# Tuning a nanobody against a Rhodoferax DUF1488 protein

The surface covered by this nanobody has three parts: an N-terminal loop, a turn between two strands, and a helix with the loop that follows it. They belong to the target, a DUF1488 family protein from Rhodoferax. All structures and binding outcomes here are computed, not measured.

Target sequence: MTDLAIENIRIDAEIGDGVLFTTDVHGVSLRFFVSRQTLGDLERSFLADNHDMLASFERQRDKVKRAVLTTLKFGTSHNITFLQADFFH

Starting nanobody: QVQLQESGGGLVQPGSSLRLSCAASGFTFDDYFMHWVRQAPGKGPEWVSIITGKNQLVNYATSVKGRFSISRDNPSKTLYLQMNSLRPEDSAVYYCAREAFYLSGGKLKIEIDYRGQGTQVTVSS

The two are predicted to dock like this:
């Protein structure tokens, strides 16, 4: 039994307006993206800048883990998996 | 019932190739990451390879990288391990294994929850 870590948390404007991160499963690096809008909607809050967005991500790590779990059960993208709002139940 | 049944093992000479198969039933095969794990007599289990579900990303233990190839055929619910350039140290019982993901205590966790009975691979001169 192994804990999966959320790693490499960063913002990359070329990917989109949101937070990019990874998790490693036996050396397979799975890439995920969650938008600023999704993070803000989950907290019912306006995220004004990148600092607010990263802080919101950190506050919502438990919800992010649940969305990742949902994605792992339904299959991940070959490239980057975009976590839709309905993945955060 | 989750069932995993390995086949394709045998007695071969060093440098030979073998292809192992694992027939899966009783679950939605495409949704699960699958592994090959091996166990030699008197040793603990050794992880060999992983393949992810639908996007089929792969990785290998350093000891087999470049010689072994994992694959899956999701329509036929079958996992494969192609083993080339076999060495005596590859001799083991090979198991296919299913990996489950879950949340526990607020942490995202993985574990092997099912494995088959295994297939014996013996590499000797």

Residues are numbered sequentially along each chain, not by an antibody scheme. The binder's CDR3 runs along target Met1 to Leu4 and reaches the helix, while CDR1 and CDR2 cover the turn around target His26 and the stretch from Leu72 to Ser77. Each mutant carries substitutions in the binder and is compared with the parent, the best design so far.

## 1. F101L and Y102F

My prediction is that F101L with Y102F greatly weakens binding. In the parent, Phe101 lies against target Leu4 and Leu72, and Tyr102 against target Met1. The mutant cannot be placed reliably, so its contacts are unknown. Leucine may be too small to bridge the two target leucines, though the lost hydroxyl at 102 could also matter.

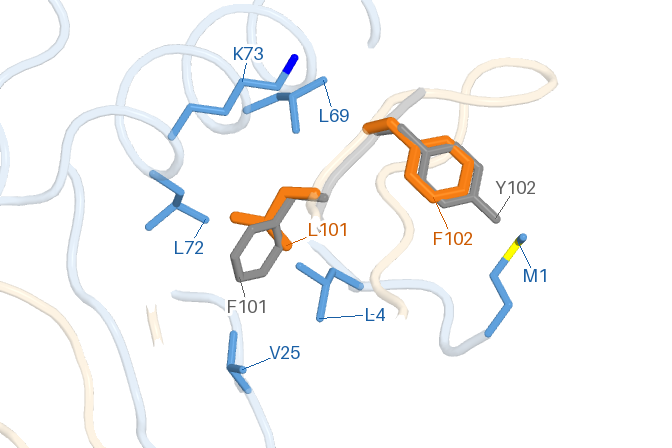
F101L and Y102F near target Met1, Leu4 and Leu72, with old side chains gray, new ones orange and target residues blue. In every panel, a dashed line is a polar contact in that particular model; the text follows the consensus of the predictions, so the two can differ.

## 2. D30E and D31N

Predicted binding verdict on D30E and D31N: improved. Position 30 holds no lasting contact before or after. Asp31 rests against target Lys73, whereas Asn31 also hydrogen-bonds to that residue's backbone and reaches target Phe74. An amide can donate a hydrogen bond where a carboxylate cannot, which may outweigh the loss of binder Asn55's bond to the target Thr76 backbone. This mutant becomes the parent.

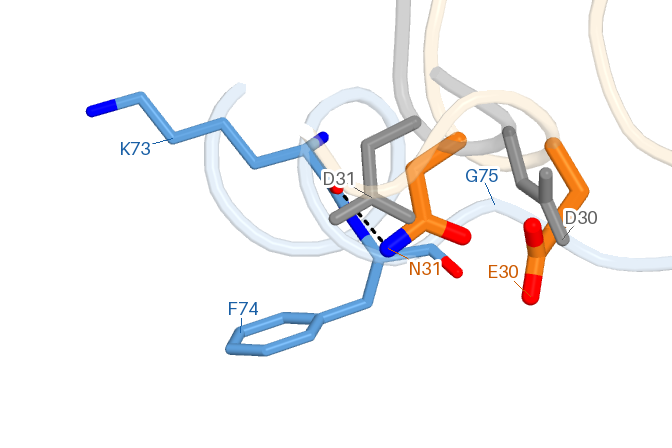
D31N and D30E beside target Lys73, Phe74 and Gly75.

## 3. F33M and I110Y

F33M with I110Y versus the parent: the predicted advantage goes to the parent. Met33 keeps phenylalanine's contacts with target Val25 and Leu30. Tyr110 keeps isoleucine's with target Thr2 and Leu4 and adds Val25 and His26, while binder Lys107 loses its salt bridge to target Asp3. These contacts do not clearly explain the decline.

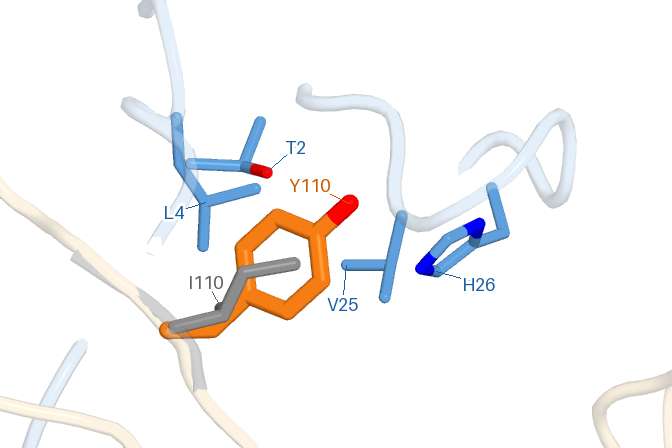
I110Y among target Thr2, Leu4, Val25 and His26.

## 4. E99N, K107S and I110Y

I expect E99N, K107S and I110Y to strengthen binding greatly, and all three pass into the new parent. Tyr110 again links the target's N-terminal loop to its Val25 and His26. Asn99 gives up glutamate's faint contact with those two residues, and Ser107 gives up the salt bridge to target Asp3. The larger ring and the removal of a charge near a nonpolar patch may both help, but neither effect is isolated.

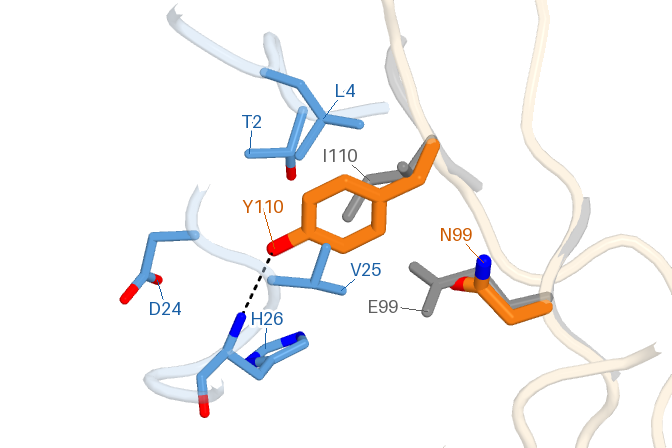
I110Y and E99N with target Thr2, Leu4, Val25 and His26.

## 5. V58T and Y110R

Computed binding verdict on V58T and Y110R: about steady, so the parent stays. Arg110 loses target Val25 but retains Thr2 and Leu4 and hydrogen-bonds to His26. Its long side chain seems able to cover much the same gap as tyrosine. Position 58 only grazes target Val28 either way.

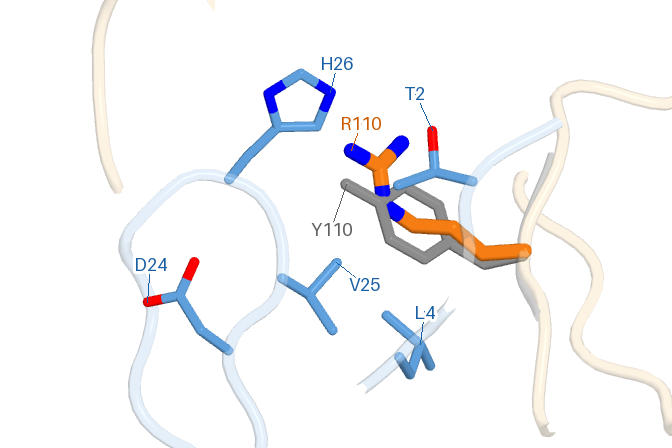
Y110R with target Thr2, Leu4, Val25 and His26.

## 6. F33M, F101S and Y110R

F33M, F101S and Y110R against the parent: a large predicted advantage to the parent. No trustworthy complex emerges for the mutant. The three aromatic rings it replaces all touch target Val25, and Phe101 also meets target Leu4 and Leu72. A small, polar serine would probably leave that greasy patch uncovered, although the other substitutions may share the blame.

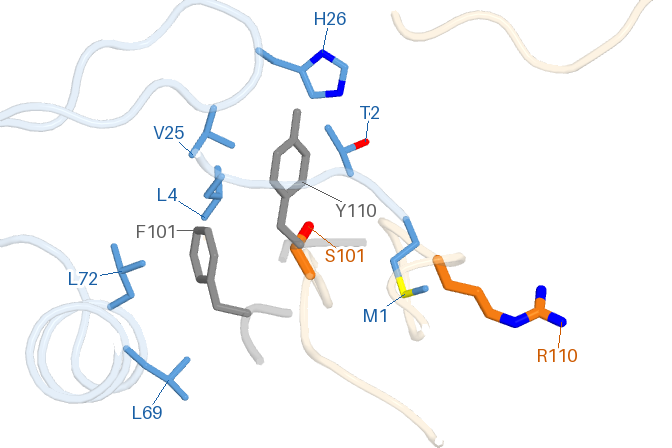
Y110R and F101S, laid onto the parent's pose, near target Leu4, Val25, His26 and Leu72.

## 7. K54R, V58A and K109Y

My prediction is that K54R, V58A and K109Y leave binding about unchanged, and the parent is kept. Arg54 still touches target Ser77 but loses lysine's hydrogen bonds to the target backbone at Phe74 and Thr76. Tyr109 trades a salt bridge with target Asp3 for packing along Met1 to Asp3, and Ala58 remains peripheral. Gains and losses may cancel.

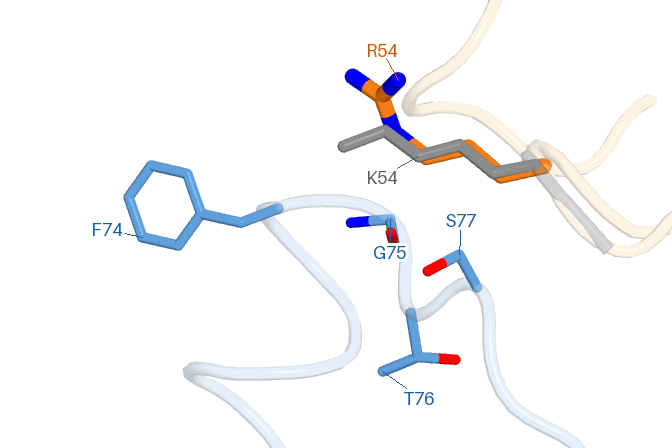
K54R beside target Phe74, Thr76 and Ser77.

## 8. G53L, Y102N and Y110T

For G53L, Y102N and Y110T, the modelled binding verdict is: worsened. Thr110 keeps the backbone bond to target Thr2 but falls short of Val25 and His26, and Asn102 lets go of target Met1. Leu53 adds contact with target Gly75 and Thr76, apparently too little to make up for two lost rings.

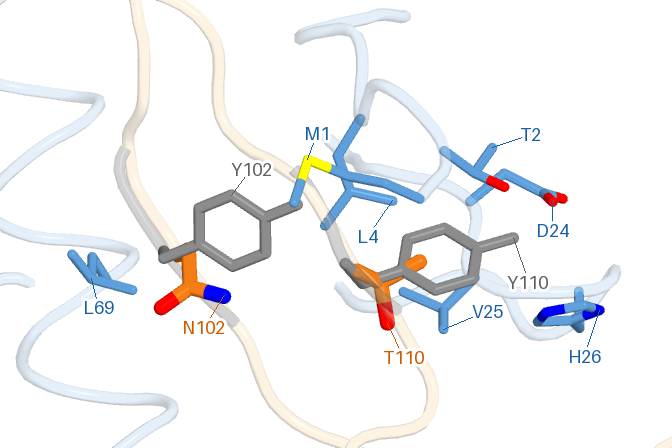
Y110T and Y102N with target Met1, Leu4, Val25, His26 and Leu69.

## 9. L57I, L103N and G106N

L57I, L103N and G106N versus the parent: predicted binding favors the parent. Ile57 still meets target Val28, and Asn106 retains the backbone bond to target Lys65. The clearest change is at 103, where leucine leans on target Arg66 and Leu69 and asparagine hardly reaches them. This face of the helix probably prefers a nonpolar partner.

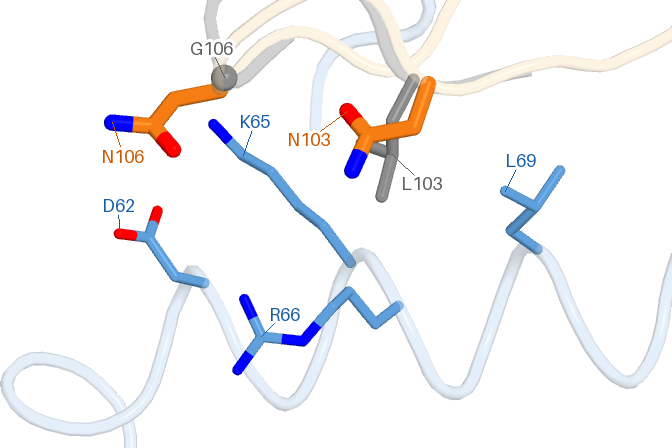
L103N and G106N near target Lys65, Arg66 and Leu69.

## 10. N31E, I50L and G53L

I expect N31E, I50L and G53L to weaken binding. Glu31 loses target Phe74, and Leu50 shifts from target His26 toward Val28. Leu53 meets target Phe74 and Gly75, but its binder neighbors Lys54 and Asn55 lose hydrogen bonds to Phe74 and Thr76. Bulk in place of glycine may push CDR2 out of position.

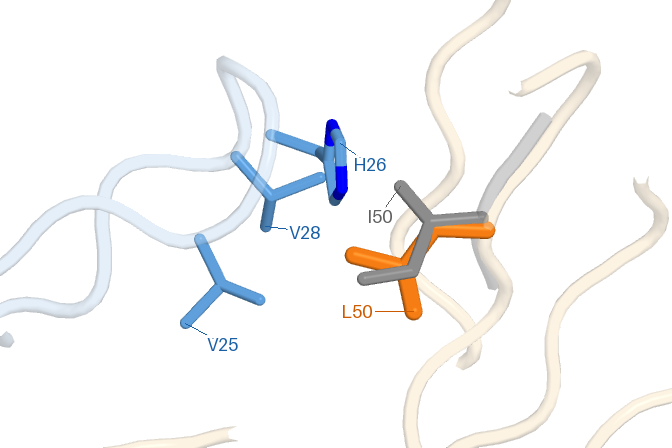
I50L with target Val25, His26 and Val28.

## 11. F33L, I50L and N59D

Predicted binding verdict on F33L, I50L and N59D: much worse. Leu33 holds target Val25 but no longer reaches Leu30 or Thr76. Asp59 loses the hydrogen bond to the target His26 backbone, plausibly because its side chain has no donor. Both Leu50 and Asp59 gain contact with target Val28, which does not appear to compensate.

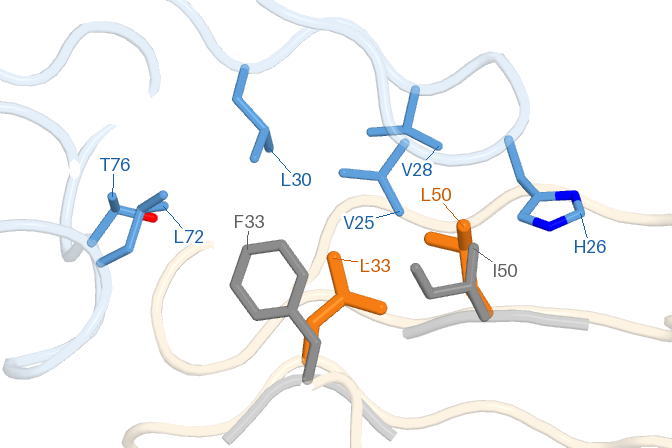
F33L and I50L among target Val25, Val28, Leu30 and Thr76.

## 12. V58A, S107T and K109Y

V58A, S107T and K109Y against the parent: predicted advantage to the mutant, which becomes the parent. Thr107 settles against target Asp3, which serine only brushes. Tyr109 keeps target Met1 but drops the salt bridge, and Ala58 stays marginal. Mutant 7 shares V58A and K109Y yet only ties, so the difference presumably lies in adding Thr107, keeping Lys54, or both.

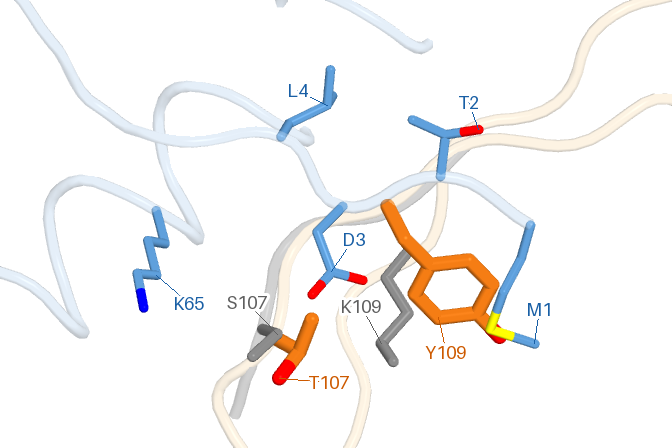
K109Y and S107T near target Met1, Asp3 and Lys65.

## 13. N55K and G106W

My prediction is that N55K with G106W sharply weakens binding. The parent's Asn55 hydrogen-bonds to target Thr76 and to the backbone of His78. Lys55 touches target Ser77 and His78 but makes none of those bonds. Trp106 adds contact with target Asp62 and Arg66, so extra surface seems a poor exchange for a fitted polar network, and replacing glycine may carry its own cost.

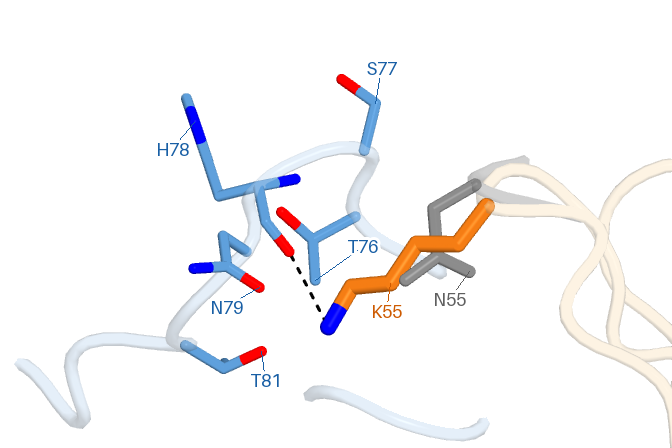
N55K beside target Thr76, Ser77 and His78.

## 14. H35L, I50Y and Y109E

Computed binding verdict on H35L, I50Y and Y109E: much worse. In the parent, His35 and Ile50 both touch target His26, and Tyr109 touches target Met1. The mutant's placement is too uncertain to read contacts from. Tyr50 might crowd the target's turn, and Glu109 might be repelled by target Asp3.

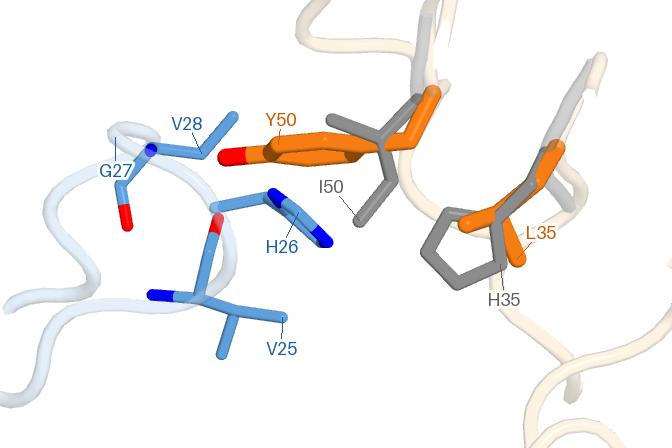
I50Y and H35L, laid onto the parent's pose, by target Val25 to Val28.

## 15. A58M and L108V

A58M with L108V versus the parent: the parent leads by a wide predicted margin. Val108 keeps the backbone bond to target Leu4 and gains Lys65, but loses Val68. Met58, like alanine, scarcely meets the target. The shorter side chain at 108 is therefore the likelier cause, suggesting that leucine's full reach toward the helix matters.

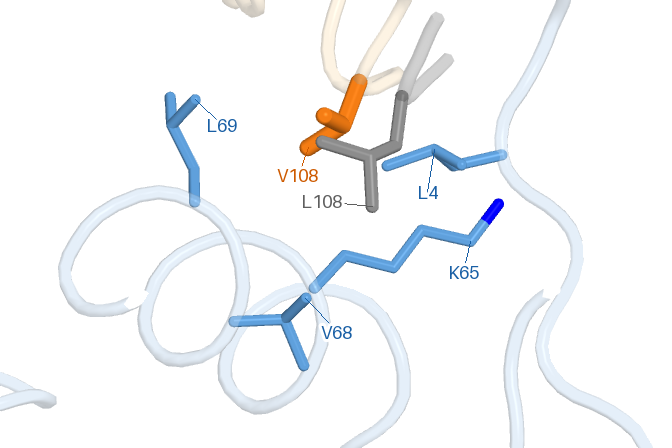
L108V among target Leu4, Lys65, Val68 and Leu69.

## 16. E30M, N31D and F101W

I expect E30M, N31D and F101W to weaken binding. Asp31 loses asparagine's close contact with target Phe74 and its backbone bond to Gly75, consistent with mutant 2, and Met30 makes no stable contact. Trp101 meets the same target residues as phenylalanine, but binder Phe33 and His35 lose contacts, perhaps displaced by the larger ring.

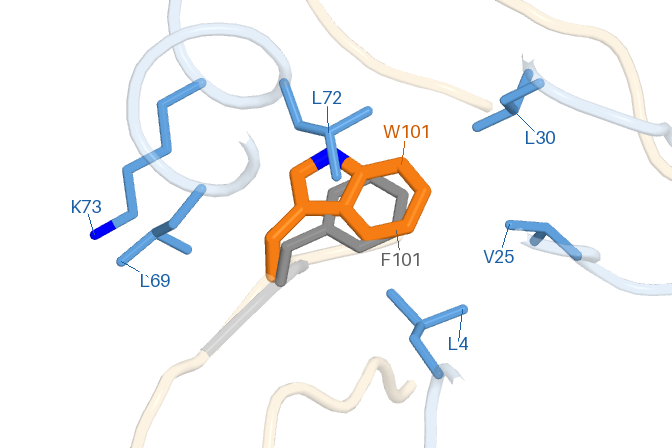
F101W among target Leu4, Val25 and Leu72.

## 17. G53N and Y109D

For G53N and Y109D, the modelled binding verdict is: greatly worsened. Asn53 gains target Gly75, but binder Lys54 loses its bond to the target Phe74 backbone, and binder Phe33 and His35 also shed contacts. Asp109 keeps target Met1 and adds Thr2, yet brings negative charge near Asp3. Crowding and repulsion are both plausible.

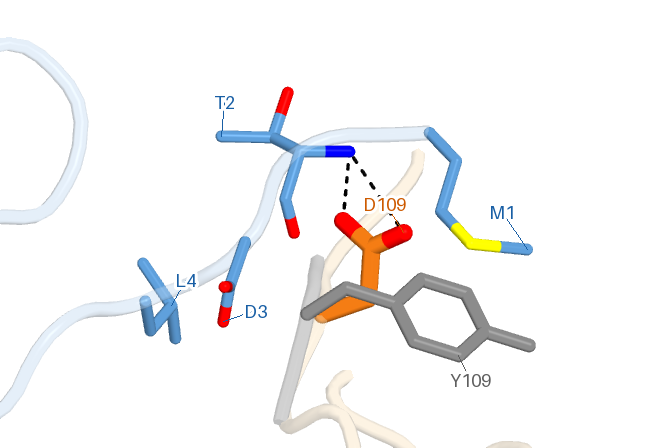
Y109D alongside target Met1 to Leu4.

## 18. L103D and Y109K

L103D with Y109K against the parent: predicted advantage to the parent. Lys109 restores the salt bridge to target Asp3, while Asp103 loses leucine's packing against target Lys65 and Arg66. An acid might seem to suit those basic residues, but it forms no salt bridge with them. Their hydrocarbon stems may be the more useful surface.

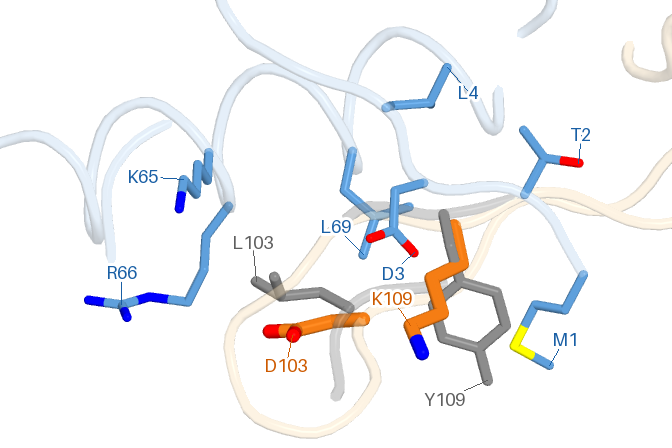
Y109K and L103D with target Asp3, Lys65, Arg66 and Leu69.

## 19. T52Q and N59S

My prediction is that T52Q and N59S leave binding about the same, so the parent stays. Ser59 preserves asparagine's bond to the target His26 backbone and its contact with Gly27. Gln52 gains hydrogen bonds to target Thr76, which threonine only skims, but binder Phe33 and Lys54 lose their hold on that residue, possibly an even trade.

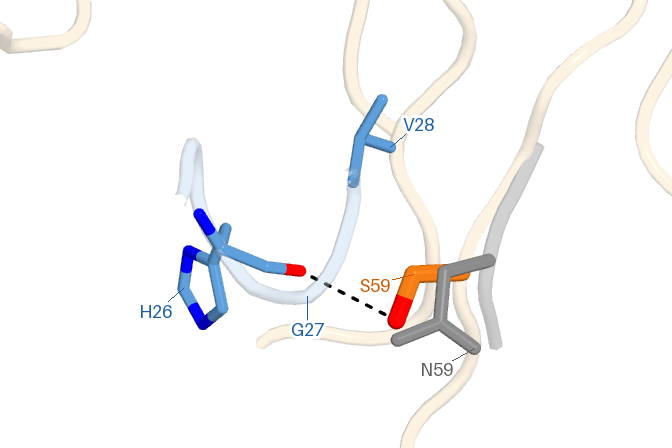
N59S beside target His26, Gly27 and Val28.

## The resulting design

Mutant 12 is the best design overall, predicted to bind far better than the start, with a confidently modelled interface. Relative to the start it carries D30E, D31N, V58A, E99N, K107T, K109Y and I110Y.

Final sequence: QVQLQESGGGLVQPGSSLRLSCAASGFTFENYFMHWVRQAPGKGPEWVSIITGKNQLANYATSVKGRFSISRDNPSKTLYLQMNSLRPEDSAVYYCARNAFYLSGGTLYYEIDYRGQGTQVTVSS

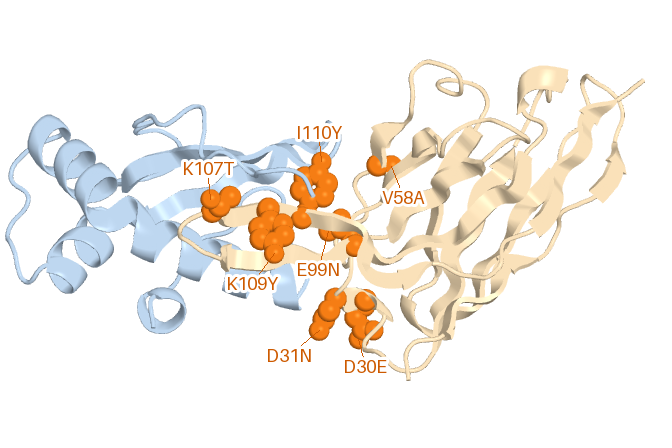
The final complex, with the target pale blue, the binder pale orange and side chains that differ from the start as orange spheres.

## What this target wants

Because substitutions come in groups, preferences at single positions are inferences. The predictions favor nonpolar cover over target Leu4, Val25, Leu30 and the helix, supplied by binder Phe33, Phe101, Leu103 and Leu108. At binder position 110 they favor a side chain long enough to reach target His26, such as tyrosine or arginine.

Around this core, they favor hydrogen bonds to the target backbone from binder Asn31, Lys54 and Asn55, and from asparagine or serine at 59. Binder His35 and Ile50 are best kept beside target His26, position 58 appears tolerant, and salt bridges to target Asp3 are dispensable, with Thr107 and Tyr109 serving well.

The predictions disfavor mutants that shrink the nonpolar core, enlarge binder Gly53 or Gly106, or put an acid at binder position 31, 59, 103 or 109.